# Reviewing an antibody Fv against a Legionella YCII domain

The starting design is an antibody Fv that sits across helical, strand and loop surfaces of a YCII domain-containing protein from Legionella spiritensis. All structures and binding outcomes here are computed, and none has been measured.

Target sequence: MYLLQVHFHGEESILSSYVVEHTKWVKNAILDKLFILAGQKIEGKGGVILVVDMPESQLNELISQDPFVKKGLASYTSCRFEPALYQDVLLNFISG

Starting design: VH: QVQLLESGAVLARPGTSVKISCKASGFTHTNYDMHWVKQRPGQGLEWIGGNIQRFAAAMYDPKFQGRVTITADTSTSTVFMELSSLRSEDTAVYYCARINRLGQAYWGQGTLVTVSS VL: DIQMTQSPSSLSASVGDRVTITCKASQDILGYVSWYQQKPEKAPKSLIYYANRLADGVPSRFSGSGSGTDYTLTISSLQPEDFATYYCLQNVAVPLTFGGGTKVEIK

The predicted pose of the binder on its target:
Amino acid sequence: MYLLQVHFHGEESILSSYVVEHTKWVKNAILDKLFILAGQKIEGKGGVILVVDMPESQLNELISQDPFVKKGLASYTSCRFEPALYQDVLLNFISG
Amino acid sequence: QVQLLESGAVLARPGTSVKISCKASGFTHTNYDMHWVKQRPGQGLEWIGGNIQRFAAAMYDPKFQGRVTITADTSTSTVFMELSSLRSEDTAVYYCARINRLGQAYWGQGTLVTVSS
Amino acid sequence: DIQMTQSPSSLSASVGDRVTITCKASQDILGYVSWYQQKPEKAPKSLIYYANRLADGVPSRFSGSGSGTDYTLTISSLQPEDFATYYCLQNVAVPLTFGGGTKVEIK
């Protein structure tokens, strides 16, 4: 799995103008069962996304389609990890 | 349960400023997703601005930019709105609301601000 | 900015009627619409959020529907207590924008 963290590089007003397109990208990835959840940080800017495991090239392609990334307004850092302990509701996202 | 309590009614003169408060209870996080909404007598609802969680910043409708300041005190779970250079058209009820990302909302009781010459 | 065009601006209906109120957004709002009821001199009350989710304590005669740019609030059987003004709100993008409101009058 991947834990993604988004880092904003633009002014809030400019970023805000792409929020609808960005949200559509997130929702589509959730519908495709590639993203498990996405949320906003309680403190500080930006958010986090929990992503199913995939080849790094596929992850990079998915990230490249984020409207924030296309416009140079955001970048992502990732941590790839092997899930060890989890609730049963997540079984379909972990094995594969 | 979430409750939002606003400060009392204000009578102000044109050209002065007003600062109204909204105290939240039943939350652990009160700085963000807090919004201010204006309603003139007999008119609809108008968004003024809010503390936007995604950007960790206050953002405003351009019509109010430069006259409105939204701040928060996390130690007291209180959000403030200050409106400067008051005009007669600023006479309205001002609601605070917590509106989460899905649109669930909790509303304050409203604060009447009357601007009279 | 996203414009929310709410219609009708007012309507008169009888108790028991089905009432439909619409909001049209100037662009896709991805289901991020909520509906509020406001009675005179009262704060707005949440009815529907995220297009079709019923807020707690709201009677089941209220429902929301729609997608993309077109959203609807429906009251399946109008009751005397439903005399109020109704507003939609989009909360996908800053600035948040309300529809112009719909005043429902009961004959």
């Amino acid at each position: 799995m991947y834990l993604l963290q988004v880092h904003f590089h633009g002014e809030e007003s400019i970023l805000s103008s792409y929020v609808v397109e960005h949200t559509k990208w997130v929702k589509n990835a959730i519908l495709d069962k590639l993203f498990i959840l996405a949320g906003q940080k309680i403190e500080g800017k930006g958010g986090v996304i929990l992503v199913v495991d995939m080849p790094e090239s596929q992850l990079n392609e998915l990230i490249s389609q984020d409207p924030f990334v296309k416009k140079g307004l955001a970048s992502y850092t990732s941590c790839r990890f092997e899930p060890a302990l989890y609730q049963d509701v997540l079984l379909n996202f972990i094995s594969g | 349960q979430v409750q939002l309590l606003e400060s009392g009614a204000v009578l102000a003169r044109p050209g002065t400023s007003v600062k109204i408060s909204c105290k939240a209870s039943g939350f652990t996080h009160t700085n963000y997703d807090m919004h201010w909404v204006k309603q003139r007598p007999g008119q609809g609802l108008e968004w003024i601005g809010g503390n936007i969680q995604r950007f960790a910043a206050a953002m405003y409708d351009p019509k109010f930019q430069g006259r409105v300041t939204i701040t928060a005190d996390t130690s007291t779970s209180t959000v403030f709105m200050e409106l400067s250079s008051l005009r007669s058209e600023d006479t309205a009820v001002y609601y605070c609301a917590r509106i989460n990302r899905l649109g669930q909302a909790y509303w304050g009781q409203g604060t009447l601000v009357t601007v009279s010459s | 900015d996203i414009q929310m065009t709410q219609s009708p601006s007012s309507l008169s209906a009888s108790v028991g009627d089905r009432v439909t109120i619409t909001c049209k957004a100037s662009q896709d709002i991805l289901g991020y619409v909520s509906w509020y009821q406001q009675k005179p001199e009262k704060a707005p009350k949440s009815l529907i959020y995220y297009a079709n989710r019923l807020a707690d304590g709201v009677p089941s005669r209220f429902s929301g529907s729609g997608s993309g740019t077109d959203y609807t609030l429906t009251i399946s059987s109008l009751q005397p207590e439903d005399f109020a003004t109704y507003y939609c709100l989009q909360n996908v993008a800053v600035p948040l924008t309300f529809g112009g409101g719909t005043k429902v009058e009961i004959k």

Residues are numbered sequentially along each chain, not by an antibody numbering scheme.

In CDR-H2, heavy-chain R54 lies against target strand residues F8 and Q40, and its backbone hydrogen-bonds to target Q40 and G46. Heavy-chain F55 nestles among target F8, E12, L15, S16 and V19. Heavy-chain A57 and M59 meet target E12, while heavy-chain H29 and A56 rest on target loop residues I42 and K45, respectively.

Light-chain L30, Y32 and V92 together cover target helix residues V20, T23 and K24. Light-chain Y50 and the L30 backbone both hydrogen-bond to target K27.

Each candidate is made from, and compared with, the baseline, meaning the best design so far.

## Heavy-chain R101Y + light-chain Y50H + V92M + V94I

If the binder takes these swaps, its complex with the target is predicted to form far less readily. In the baseline, light-chain Y50 bonds to target K27 and light-chain V92 rests on target V20. Heavy-chain R101 and light-chain V94 only graze target Q40 and S16, respectively.

The candidate cannot be placed reliably, so its contacts are unknown. Histidine may be too short to reach the lysine, or methionine may crowd the helix, but no swap is isolated. The baseline stays.

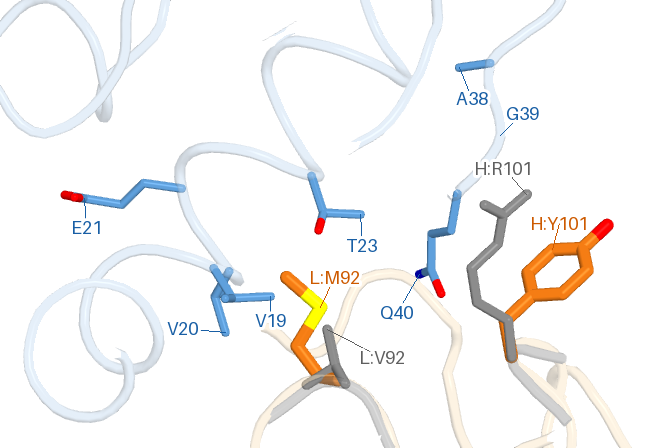
Light-chain V92M and heavy-chain R101Y are laid onto the earlier pose near target V20, T23 and Q40, with old side chains gray, new ones orange and target residues blue. Only one of the repeated predictions is pictured each time, with dashes for its possible hydrogen bonds; the description keeps to bonds found in a majority of the models.

## Heavy-chain R54K

Heavy-chain R54K draws a plainly lower affinity prediction. Lysine keeps the contacts with target F8 and Q40 and the backbone pairing with target G46, but the backbone hydrogen bond to target Q40 disappears.

Both residues are positive, so the difference probably lies in shape. Arginine's flat guanidinium group may suit the surface beside an aromatic ring better than lysine's small tip. The swap is dropped.

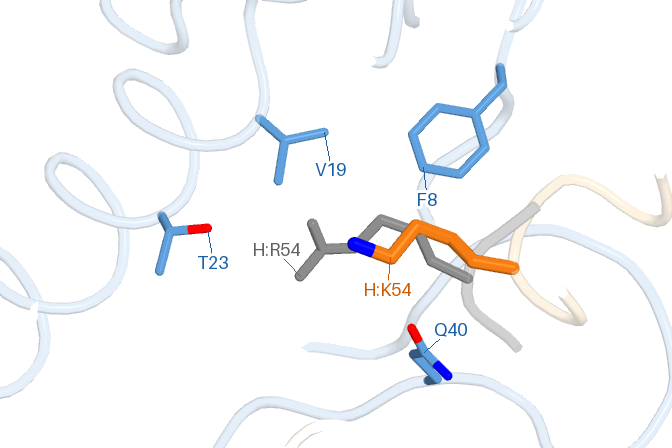
Heavy-chain R54K is shown beside target F8, V19, T23 and Q40.

## Heavy-chain F55D

In the heavy-chain F55D variant, the binder's predicted hold on the target is much weaker. The original ring fills a largely nonpolar patch around target F8, L15 and V19, with E12 and S16 alongside.

No dependable pose emerges with aspartate. It probably leaves the patch unfilled while bringing a negative charge close to target E12. Phenylalanine stays.

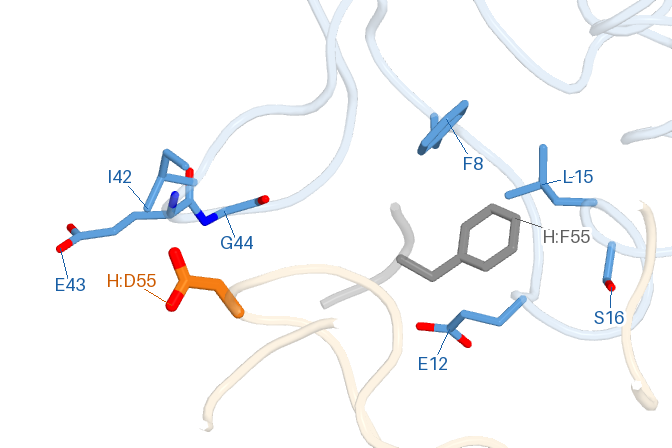
Heavy-chain F55D is laid onto the earlier pose near target F8, E12, L15 and S16.

## Heavy-chain Q53L + R54P + light-chain D28V + A93F

With these swaps, predicted binding weakens sharply. Heavy-chain Q53 originally skims the target around Q40 and I42, and light-chain D28 and A93 lie lightly near target V20. Heavy-chain R54 is more closely engaged, through both side chain and backbone.

The candidate's placement is uncertain. Proline lacks a backbone NH and restricts loop shape, so it could disturb the pairing with target G46, though the other swaps may contribute. None is kept.

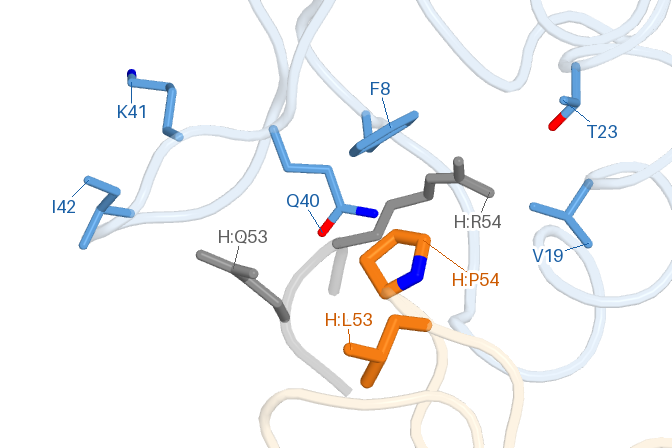
Heavy-chain R54P and Q53L are shown near target F8, Q40, K41 and I42.

## Heavy-chain H29L

In the heavy-chain H29L variant, the modelled interaction is greatly weakened. Histidine rests against target I42, whereas the leucine variant finds no convincing arrangement on the target.

Leucine would ordinarily suit an isoleucine neighbour, so the contact does not explain this result. Histidine's flat ring or polar atoms may help shape CDR-H1. It remains in the baseline.

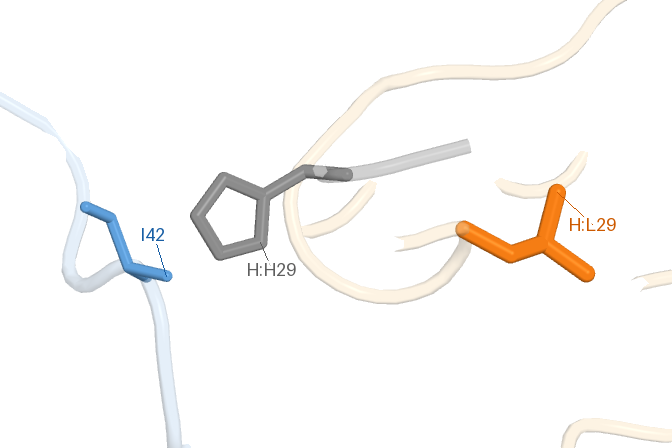
Heavy-chain H29L is shown beside target I42.

## Heavy-chain A56Q + R101W + light-chain Y50E + A93W

If the binder carries this set, the complex is expected to form much less readily. Heavy-chain A56 originally fits against target K45, and light-chain Y50 bonds to target K27. The tryptophans replace residues that only brush target Q40 and V20.

Glutamate could in principle pair with target K27, but there is no trustworthy pose to show it. Added bulk at the other sites may prevent a close approach. The set is discarded.

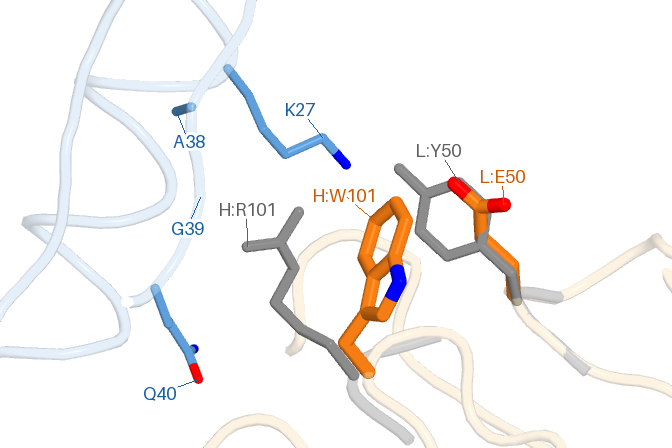
Heavy-chain R101W and light-chain Y50E are laid onto the earlier pose near target K27, G39 and Q40.

## Heavy-chain Y32W + R101K + light-chain D28L + A93V

This combination returns a far lower predicted affinity. All the original residues make only glancing contact: heavy-chain Y32 with target I42, heavy-chain R101 with target Q40, and the light-chain pair around target V20.

The candidate has no well-defined pose, and those faint contacts do not explain why. Peripheral residues may still support loop shape or have little room to grow. The baseline is unchanged.

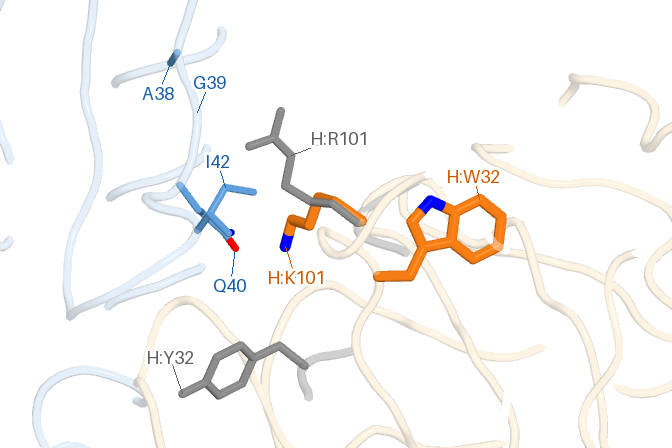
Heavy-chain R101K and Y32W are laid onto the earlier pose near target G39, Q40 and I42.

## Heavy-chain Q53N + light-chain Y50Q

With this pair in place, the binder's computed hold is far weaker. Heavy-chain Q53 originally skirts target Q40, K41, I42 and G44, while light-chain Y50 reaches target K27.

The variant's position on the target is unresolved. Both replacements can hydrogen-bond, but they are shorter and may fall short of their partners. Neither is tested alone, and neither is carried forward.

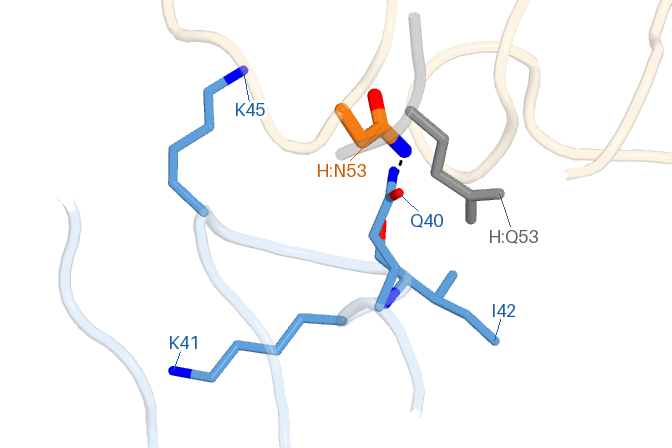
Heavy-chain Q53N is shown near target Q40, K41, I42 and K45.

## Heavy-chain R54Y + L102I

With heavy-chain R54Y + L102I, predicted binding plainly improves. Tyrosine keeps the contacts with target F8 and Q40 and the backbone pairing with target G46. It also settles against target G46 and F68 and hydrogen-bonds to target H22. Heavy-chain position 102 has no consistent target contact before or after.

An aromatic ring with a polar tip appears well suited to this pocket. The backbone bond to target Q40 is lost, as with lysine, so that bond seems dispensable. The contacts point to tyrosine, although L102I cannot be separated from it. Both swaps enter the baseline.

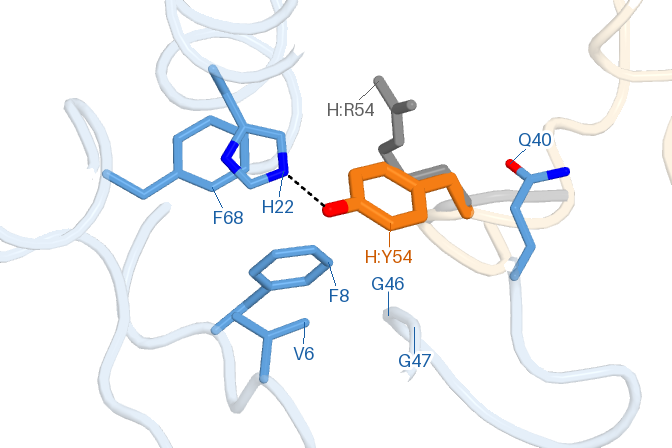
Heavy-chain R54Y is shown among target F8, H22, Q40, G46 and F68.

## Light-chain Y32F

In the light-chain Y32F variant, the predicted interaction is plainly strengthened. Both rings lie against target T23, so the contacts do not explain the gain.

The tyrosine hydroxyl has no evident target partner, and removing it may spare the cost of stripping water from a polar group. Phenylalanine is carried forward.

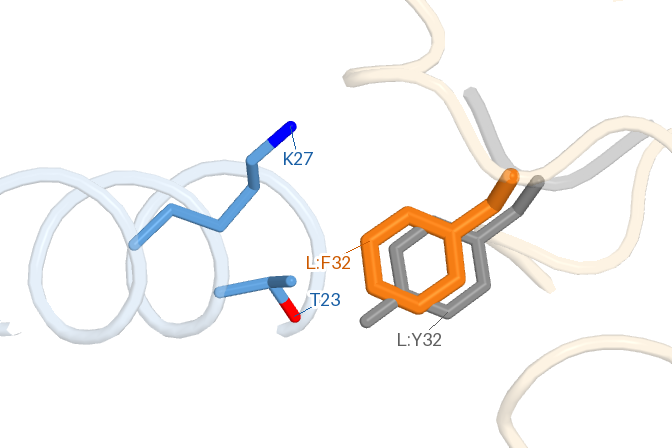
Light-chain Y32F is shown beside target T23 and K27.

## Light-chain Y50W

If the binder takes light-chain Y50W, its complex is predicted to form less readily. Tyrosine hydrogen-bonds to target K27, while tryptophan makes no lasting target contact.

Tryptophan has no oxygen to accept a bond from lysine, which probably accounts for the loss. Unlike the hydroxyl just removed at light-chain position 32, this one has a partner. Tyrosine stays.

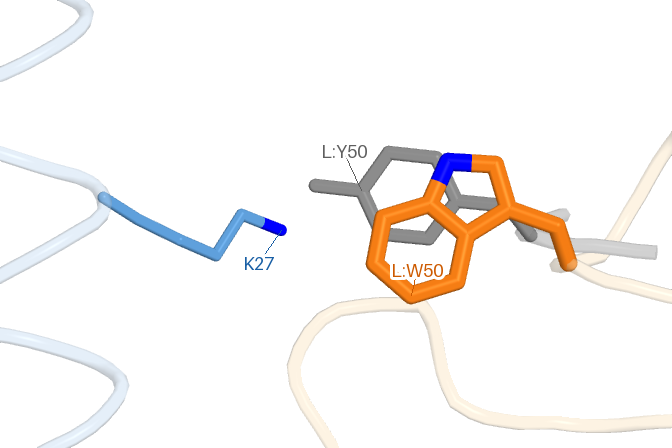
Light-chain Y50W is shown near target K27.

## Heavy-chain Y54W + light-chain F32L

For this pair, the affinity prediction falls steeply. Tryptophan retains the pocket contacts and the pairing with target G46, and adds contact with target V19. However, it now simply leans on target H22 without a hydrogen bond. Light-chain L32 scarcely reaches target T23, which phenylalanine covers.

A larger ring apparently does not make up for the lost bond, the poorer helix coverage, or both. The baseline keeps its tyrosine and phenylalanine.

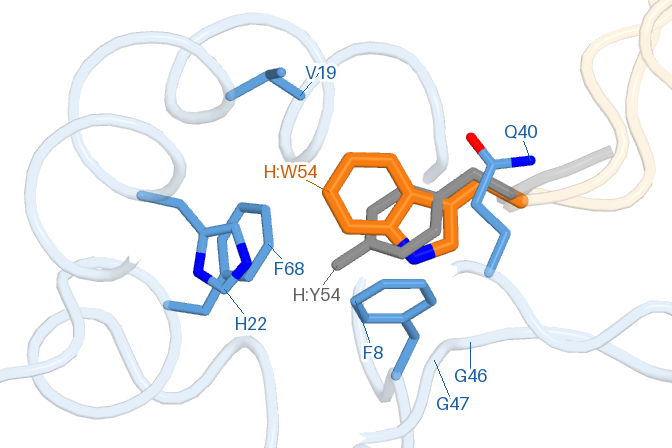
Heavy-chain Y54W is shown among target F8, V19, H22, Q40 and F68.

## Heavy-chain F55I + M59H

In the heavy-chain F55I + M59H variant, the modelled hold on the target is much weaker. Isoleucine keeps contact with target E12 but loses target F8, L15, S16 and V19. Histidine hydrogen-bonds to target E12, which methionine only brushes in this baseline. Nearby, heavy-chain Y54 gains a backbone bond to target Q40 but no longer packs against target G46.

The new bonds do not rescue the candidate. Together with F55D, this suggests that the patch needs the reach and breadth of a ring as well as nonpolar character. Both swaps are dropped.

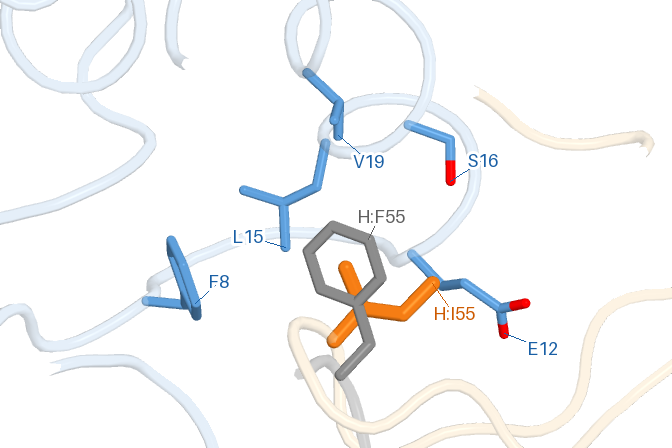
Heavy-chain F55I is shown near target F8, E12, L15, S16 and V19.

## Heavy-chain T30S + R101Q + Q104R + light-chain G31D

With these swaps, computed binding plainly improves. Light-chain G31 hardly meets target K27, whereas aspartate forms a salt bridge with it. Heavy-chain R101, which bonds to target T23 in this baseline, gives way to a glutamine that lies against target Q40 and hydrogen-bonds to its backbone. Heavy-chain positions 30 and 104 make no persistent target contact in either form.

Pairing an acid with the lysine is a plausible source of the gain, but it is not isolated. The whole set joins the baseline.

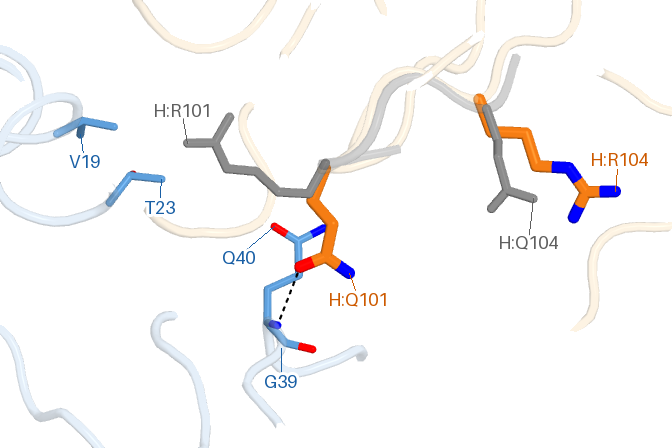
Heavy-chain R101Q and Q104R are shown with target V19, T23, G39 and Q40.

## Heavy-chain Q101S

In the heavy-chain Q101S variant, the predicted interaction is roughly preserved. The shorter serine loses the bond to the target Q40 backbone and only grazes that residue.

Glutamine's contacts therefore seem to add little on balance, which suggests the preceding gain does not depend on them. With no clear advantage for serine, glutamine stays.

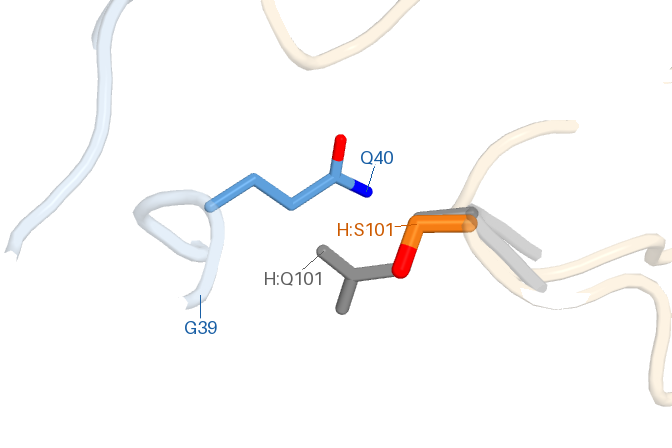
Heavy-chain Q101S is shown near target G39 and Q40.

## Heavy-chain F55H + A56W + light-chain L30Q + F32L

If the binder undergoes these swaps, the complex is expected to form far less readily. In the baseline, heavy-chain F55 fills the patch by target F8, and heavy-chain A56 meets target K45. Light-chain L30 and F32 cover the helix around target T23.

No credible pose is obtained. Histidine and glutamine make nonpolar contacts more polar, tryptophan may crowd the loop, and leucine has already shown poorer coverage of target T23. Any of these could contribute, and none is kept.

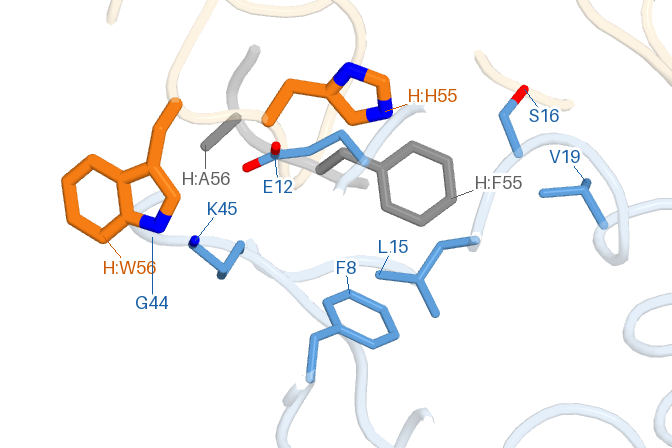
Heavy-chain F55H and A56W are laid onto the earlier pose near target F8, L15, V19 and K45.

## Heavy-chain Q53R + Y54V + F55R + A56V

This rewrite of CDR-H2 gives a much lower predicted affinity. In the current baseline, heavy-chain Q53 lies against target Q40 and bonds to the target I42 backbone. Heavy-chain Y54 and F55 occupy the sites around target F8, with heavy-chain A56 against target K45.

The candidate cannot be positioned with confidence. Losing both rings probably removes much of the fit, and the arginines add positive charge near target K41 and K45. The baseline stands.

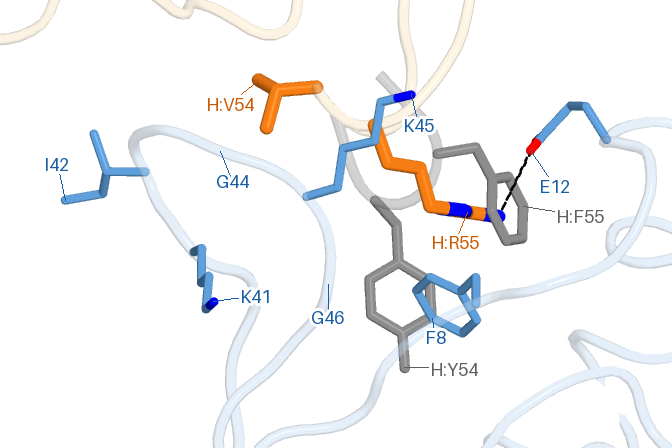
Heavy-chain F55R and Y54V are shown near target F8, E12, K41, K45 and G46.

## The resulting design

The best design carries heavy-chain T30S + R54Y + R101Q + L102I + Q104R and light-chain G31D + Y32F. It is predicted to bind far better than the start, with a confidently modelled interface that also includes a hydrogen bond from heavy-chain D33 to target Q40.

Final design: VH: QVQLLESGAVLARPGTSVKISCKASGFTHSNYDMHWVKQRPGQGLEWIGGNIQYFAAAMYDPKFQGRVTITADTSTSTVFMELSSLRSEDTAVYYCARINQIGRAYWGQGTLVTVSS VL: DIQMTQSPSSLSASVGDRVTITCKASQDILDFVSWYQQKPEKAPKSLIYYANRLADGVPSRFSGSGSGTDYTLTISSLQPEDFATYYCLQNVAVPLTFGGGTKVEIK

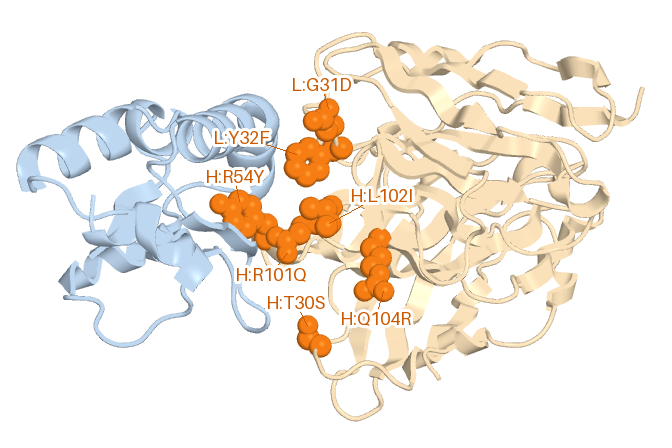
The whole final complex shows the target in pale blue and the binder in pale orange, with side chains that differ from the start as orange spheres.

## What this target wants from a binder

The predictions favor adjacent aromatic residues in CDR-H2. Phenylalanine at heavy-chain 55 covers target F8, L15 and V19. Tyrosine at heavy-chain 54 reaches target F68 and bonds to target H22, while its backbone pairs with target G46. Heavy-chain H29 is worth keeping beside target I42. Heavy-chain Q53 and the small A56 also look worth keeping, though they are only tested in combinations.

Along the target helix, the predictions favor nonpolar cover from light-chain L30, F32 and V92, with the clearest evidence for phenylalanine. Target K27 appears to want oxygen partners, supplied by light-chain Y50 and D31. Heavy-chain 101 accepts either glutamine or serine.

The predictions argue against charged or smaller residues at heavy-chain 55, lysine at heavy-chain 54, and losing the hydroxyl at light-chain 50. They also discourage enlarging several peripheral residues at once. A new hydrogen bond appears to be a poor trade for the aromatic packing around target F8.